Interviewer: What is the target?

Designer: A DNA-binding helix-turn-helix protein from Bacillota, possibly just one domain of it. The binder is a nanobody, numbered sequentially along its chain.

Interviewer: The target sequence is MKNLKALMTKKNITQINLSVQIGVTQETISAYLNNKAKPSADTLIKIADYLNTTTDYLLERTDIDYSINNAFSSSLPQDELQLLDKYRNLSTIDKAKINSYIDGLNDK

The starting binder is QVQLVESGGGLVQPRGSLRLSCAASGFVYLIRTTSWYRQAPGKEREMVSTIFFRVDSTNYSDSVKGRFTISRDNAKNTVYLHMNSLKPEDTAVYYCNARGPLGSPWGQGTQVTVSS

Folding the sequences together gives this model.
Amino acid sequence: MKNLKALMTKKNITQINLSVQIGVTQETISAYLNNKAKPSADTLIKIADYLNTTTDYLLERTDIDYSINNAFSSSLPQDELQLLDKYRNLSTIDKAKINSYIDGLNDK
Amino acid sequence: QVQLVESGGGLVQPRGSLRLSCAASGFVYLIRTTSWYRQAPGKEREMVSTIFFRVDSTNYSDSVKGRFTISRDNAKNTVYLHMNSLKPEDTAVYYCNARGPLGSPWGQGTQVTVSS
């Protein structure tokens, strides 16, 4: 798992640190890195969420780390982050109303 | 931004119990994990417990397994650490840390003191 190894090096996260967080042994992390074992789906999600990456990047289905830290935190202004929080707290019906209103503004 | 505030620390006798709270505010729906760490005087900060929100899974250090329980209340955006069977070795400042796409903020810490 070359992408996992590269990401751990970039973030200065040791095999011991990752093993403690994920709840596996250091030997298990080494086995993942050397392709001697494969993580379960749940373990893969835990690794992705702890490292703020995607399962596609960890599984080498892409060579591009779509790190949310780089895309969201650096590209979204504070008012857009607040808008997302407000939207998430709406009911399904009220979300549909908001989407329809935005569509209407764009169609003029 | 996400802000974290710990509470619930205090002085307790051995074999006592405490519940720590880590209340999150701000853009909380993007939090992926929350962890409790502790730091005793003269020691490095160590992981105590982590909850993974998207797989609903928990993990504990060996020193606290069977005694501590991490849980969350999504309605209150709060993660708890239920500490039972406390020992003098558990005396430390306890910190919560959230991880997600908007960063990895820390709380201010709350003191837990178990009398010897």

Where is the site?

Designer: On a mostly helical surface that includes target Val20, Gln21, Ile22, Lys46, Asp49 and Tyr50. All three CDR loops of the binder and part of its framework touch the target. Every structure and outcome here is computed, not measured.

Interviewer: How would R32T with R99N change the binder's engagement with the target?

Designer: Predicted engagement is about unchanged, so the start remains the running best. In CDR1, Thr32 rests against target Asp49 as arginine does. In CDR3, Arg99 lies against target Tyr50 and hydrogen-bonds to its backbone, whereas Asn99 only grazes that area. Neither arginine seems essential.

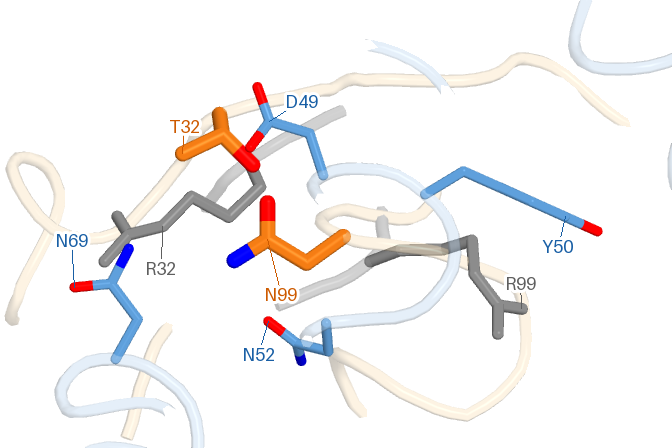
R32T and R99N near target Asp49, Tyr50 and Asn52, with old side chains gray, new ones orange and target residues blue. Here and below, any dashes link polar atoms that lie close in one sampled model; the discussion ignores those that don't recur across predictions.

Interviewer: Tell me plainly whether R32Y with F52T helps or harms binding.

Designer: It harms predicted binding badly. The mutant has no reliable pose, so only the old contacts offer clues. Phe52 in CDR2 sits against target Ile22 and Lys46, and threonine may be too small to cover them, though Tyr32 could also fit poorly beside target Asp49.

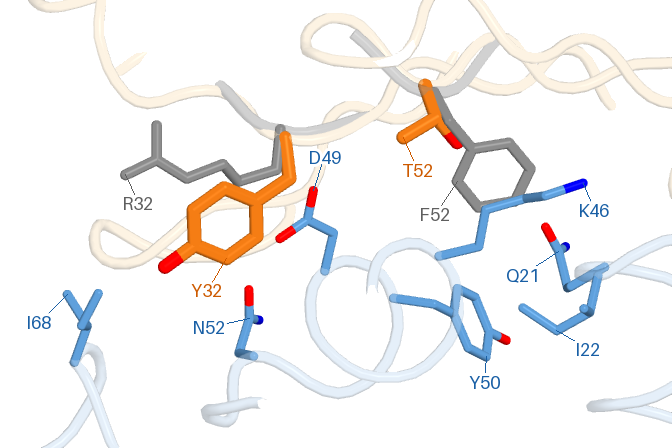
F52T and R32Y laid onto the earlier pose, near target Ile22, Lys46 and Asp49.

Interviewer: Would the mutant with S35D, S57R and L102G bind better or worse than the running best?

Designer: Far worse, by prediction, with no dependable placement. Binder Ser57 hydrogen-bonds to target Lys46, so arginine there could bring like charges together. Asp35 also adds charge near target Gln21, and Gly102 removes the side chain touching target Ser73. Any of these could contribute.

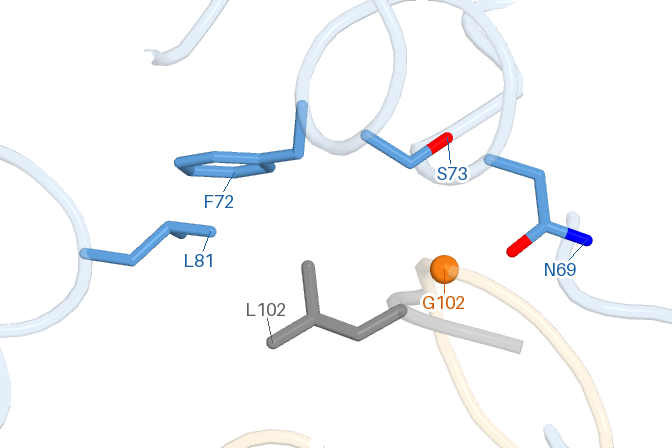
L102G laid onto the earlier pose, near target Phe72, Ser73 and Leu81.

Interviewer: Could S57D with R99E cost the binder some of its grip?

Designer: No, the modelled grip tightens, and this becomes the running best. Asp57 replaces serine's hydrogen bond to target Lys46 with a salt bridge and close packing. Glu99 gives up arginine's hold on target Tyr50, while binder Ser35 gains a hydrogen bond to target Gln21. The new charge pair is a plausible cause, but the edits arrive together.

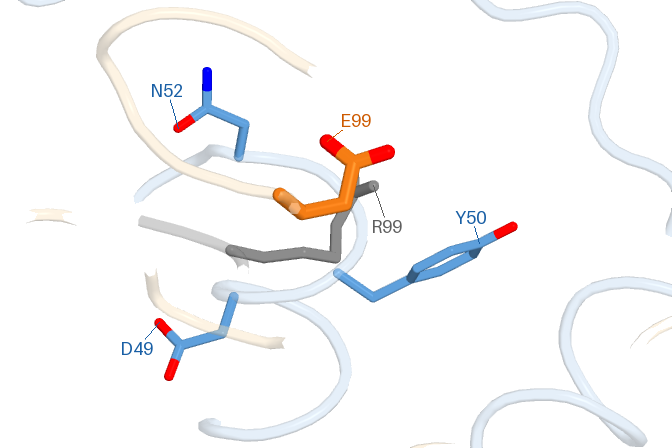
R99E beside target Asp49, Tyr50 and Asn52.

Interviewer: Does binding get worse or better with R54L and P101Y?

Designer: Worse, the prediction says. Binder Arg54 forms a salt bridge with target Asp49; leucine cannot, and leans on target Ile45 instead. Tyr101 loses proline's contact with target Ile68. Binder Arg32 picks up a salt bridge to Asp49 and a hydrogen bond to target Asn52, apparently without making up the loss.

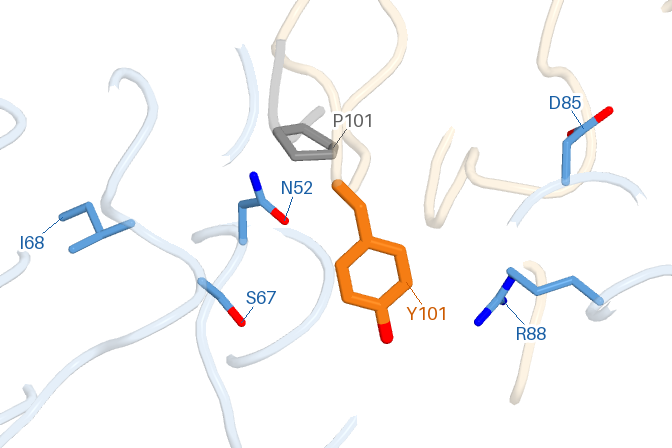
P101Y near target Asn52, Ile68 and Arg88.

Interviewer: How would Y29D, F53Y and L102I change engagement?

Designer: They strengthen predicted engagement, and all three carry forward. The contacts don't explain why. In the running best, binder positions 29 and 53 have no lasting target contact and Leu102 only brushes the surface. None of the replacements makes a stable contact.

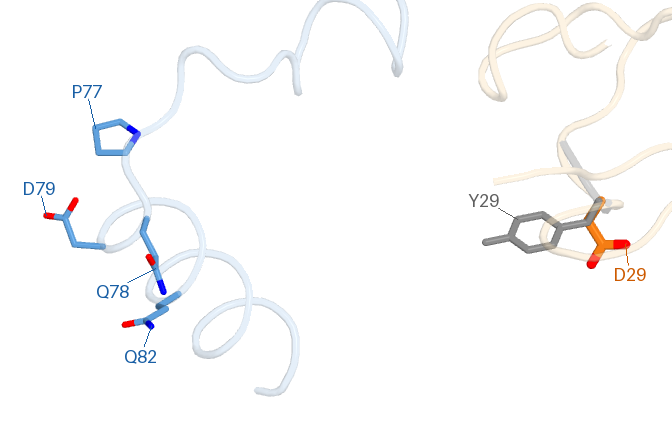
Y29D with target Gln78, Asp79 and Gln82.

Interviewer: Does V55G with P101R help or harm?

Designer: It does considerable harm to computed binding. Val55 in CDR2 nestles against target Asp42, Ile45 and Lys46, and glycine keeps none of that. Arg101 loses proline's contact with target Ile68. The pose moves, and binder Arg54 switches its salt bridge from target Asp49 to Asp42. The lost nonpolar contacts may be what holds the binder in register.

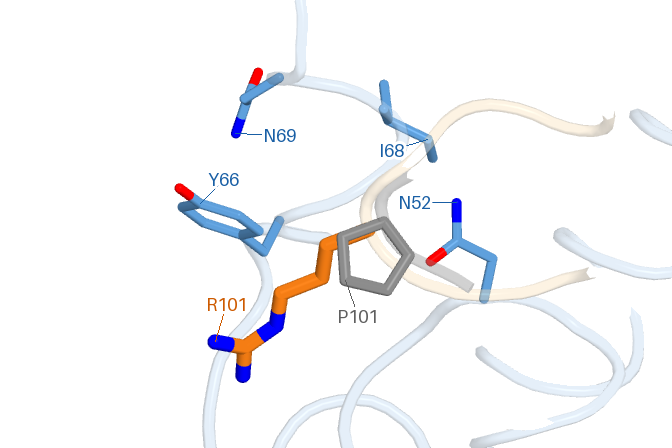
P101R near target Asn52, Tyr66 and Ile68.

Interviewer: Would R32V, R54P and G103N bind better or worse than the running best?

Designer: Much worse, as modelled, and no trustworthy pose emerges. Both binder arginines contact target Asp49, whereas Gly103 makes no regular contact. Proline at 54 cannot form the salt bridge and may distort CDR2, though the other edits could share the blame.

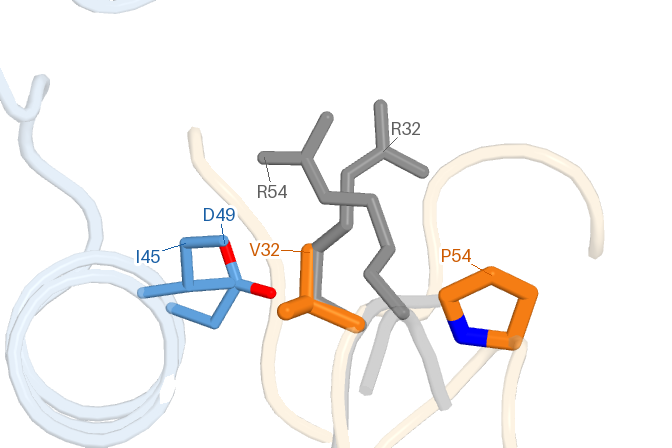
R54P and R32V laid onto the earlier pose, near target Ile45 and Asp49.

Interviewer: Could V28T with T33V loosen the grip?

Designer: No, the predicted grip tightens, giving a new running best. Both edits are in CDR1. Position 28 has no persistent target contact either way, and Val33 sits against target Asp49 just as threonine does. Threonine's hydroxyl seems dispensable there, but the contacts leave the gain unexplained.

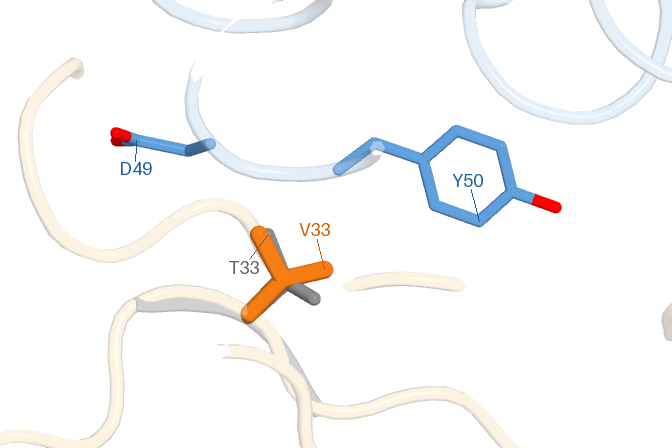
T33V beside target Asp49 and Tyr50, with the old binder laid onto the new pose.

Interviewer: Does binding get worse or better with F52G and N59W?

Designer: Far worse, most likely, and the predicted pose is uncertain. Glycine removes the ring covering target Ile22 and Lys46. Binder Asn59 hydrogen-bonds to the backbone of target Val20 and Gln21, an arrangement that bulky tryptophan probably cannot reproduce.

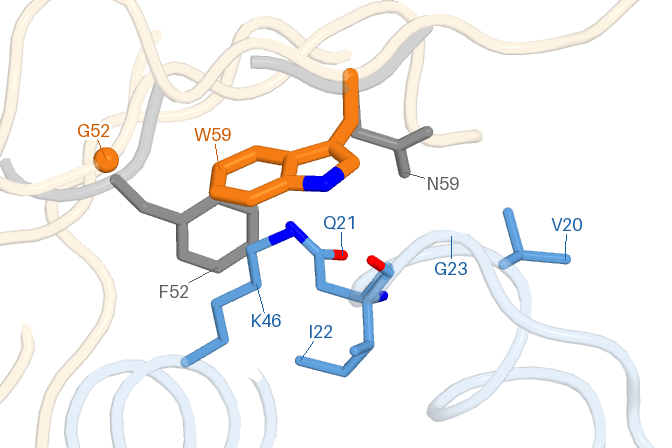
N59W and F52G laid onto the earlier pose, near target Val20, Gln21, Ile22 and Lys46.

Interviewer: How would T50S with N59D change engagement?

Designer: Computed engagement weakens sharply. Binder Ser50 keeps threonine's hydrogen bond to target Gln21. Asp59 lacks asparagine's hydrogen-donating amide, and trades the backbone bonds for a salt bridge with target Lys46. The pose shifts, and binder Asp57 no longer packs against that lysine. An added salt bridge may not be worth the contacts it displaces.

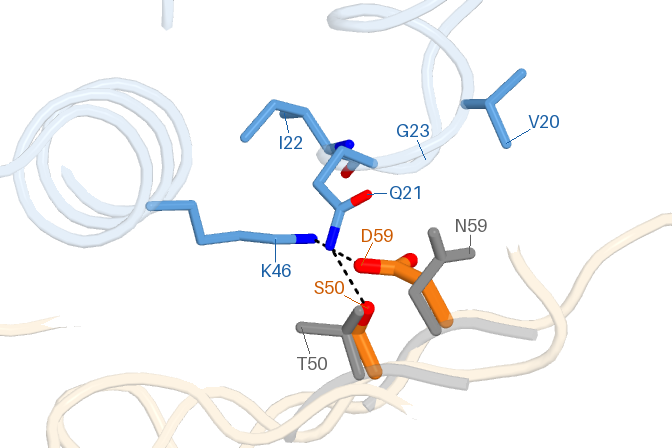
N59D and T50S near target Val20, Gln21 and Lys46.

Interviewer: Tell me whether F27V with D57M helps or harms.

Designer: It harms predicted binding greatly. In CDR1, Val27 loses phenylalanine's contact with target Gln82. Met57 touches target Asp42 and Lys46 but cannot keep aspartate's salt bridge, and the binder moves. That fits a preference for negative charge at 57, although the missing ring may matter too.

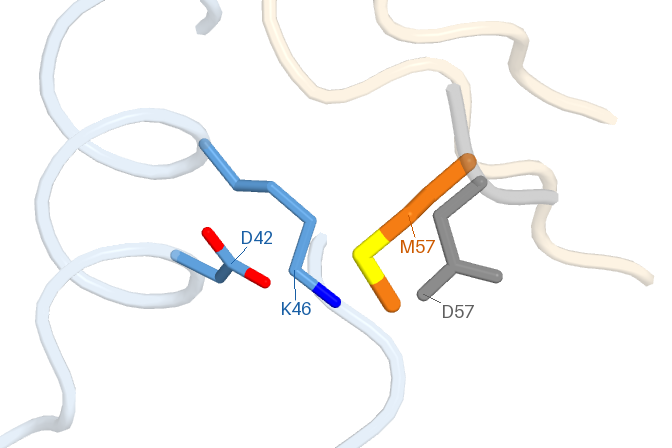
D57M beside target Asp42 and Lys46.

Interviewer: Would G26Q, R54P and N59H bind better or worse than the running best?

Designer: Far worse in the prediction, with no convincing pose. Binder Gly26 has no firm target contact to lose. Pro54 again removes the charge paired with target Asp49, and His59 may not match asparagine's geometry against the backbone of target Val20 and Gln21.

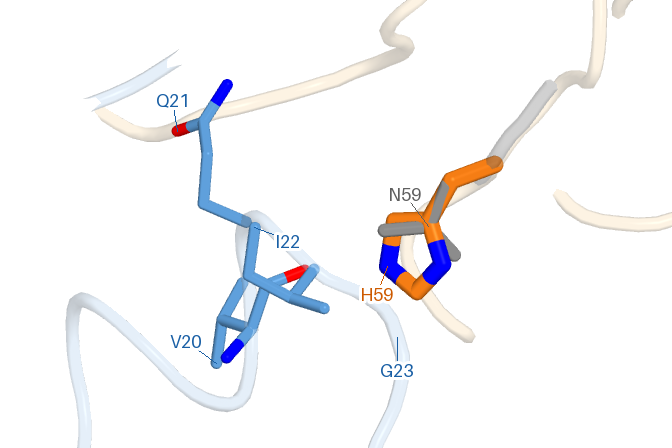
N59H laid onto the earlier pose, near target Val20, Gln21 and Ile22.

Interviewer: Could R54Y with G103K cost some grip?

Designer: Yes, the expected grip loosens drastically, and the placement is unreliable. Tyrosine is large and can hydrogen-bond, but offers target Asp49 no positive charge. Lys103 also adds bulk where glycine just skims target Asn69.

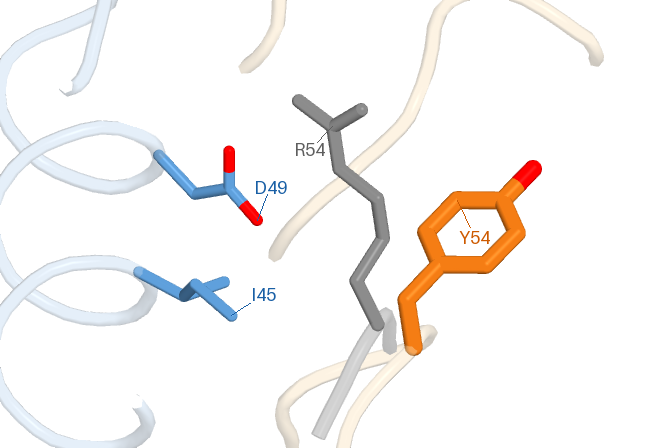
R54Y laid onto the earlier pose, near target Ile45 and Asp49.

Interviewer: Does binding get worse or better with R54N and G100R?

Designer: Much worse, by prediction, again without a credible pose. Asparagine is shorter than arginine and neutral, so the salt bridge to target Asp49 cannot survive. Binder Gly100 hydrogen-bonds through its backbone to target Asn52, and a long side chain might obstruct that close approach.

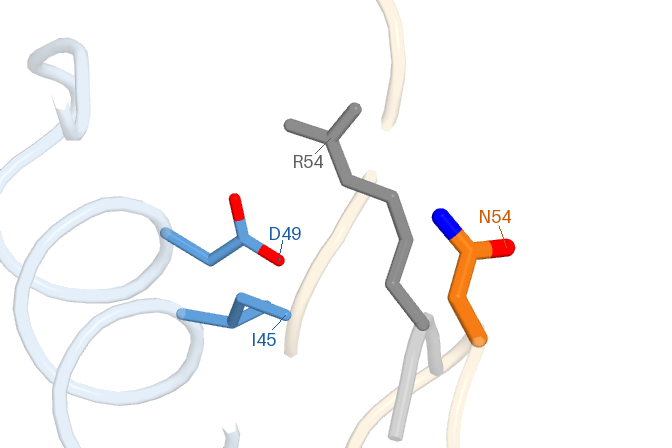
R54N laid onto the earlier pose, near target Ile45 and Asp49.

Interviewer: How would F27L with S35Y change engagement?

Designer: They weaken modelled engagement severely. Leu27 loses the contact with target Gln82. Tyr35 presses against target Gln21 and Tyr50 in place of serine's hydrogen bond, and binder Met47 loses touch with Gln21. The ring may crowd a spot better suited to a small polar group.

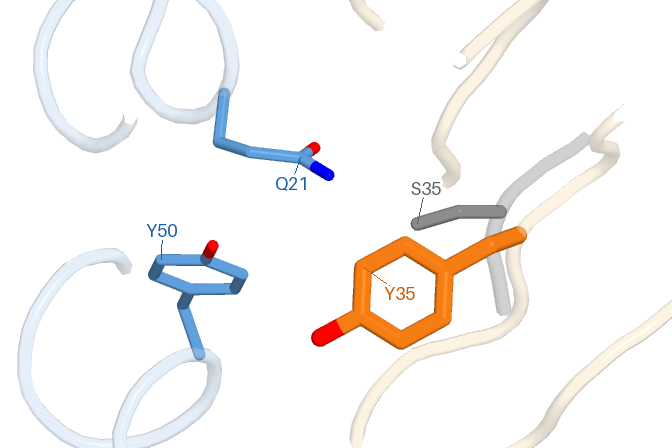
S35Y beside target Gln21 and Tyr50.

Interviewer: Which design is best overall?

Designer: The one carrying V28T, Y29D, T33V, F53Y, S57D, R99E and L102I. It is predicted to bind far better than the start, with a confidently modelled interface.

Its sequence is QVQLVESGGGLVQPRGSLRLSCAASGFTDLIRVTSWYRQAPGKEREMVSTIFYRVDDTNYSDSVKGRFTISRDNAKNTVYLHMNSLKPEDTAVYYCNAEGPIGSPWGQGTQVTVSS

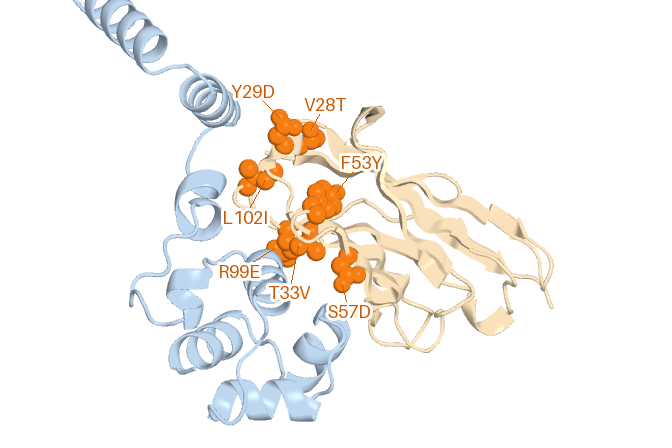
The final complex, with the target pale blue, the binder pale orange and side chains that differ from the start as orange spheres.

Interviewer: What does this target want from a binder?

Designer: The predictions favor matched charges in CDR2: Arg54 for target Asp49, and Asp57 for target Lys46. They favor nonpolar cover from binder Phe52 and Val55 over target Ile22, Ile45 and Lys46. Target Gln21 takes hydrogen bonds from binder Ser35, Tyr37 and Thr50, with Met47 alongside, while Asn59's amide binds the target backbone there. At the edges, the predictions favor keeping binder Phe27 against target Gln82, Gly100 by Asn52, and Pro101. Binder positions 33 and 99 look more tolerant.

Since edits always come in groups, these preferences are inferences. The predictions argue against removing the charge at 54, shrinking 27, 52 or 55, replacing Asn59, putting a positive charge at 57, or adding bulk at 35.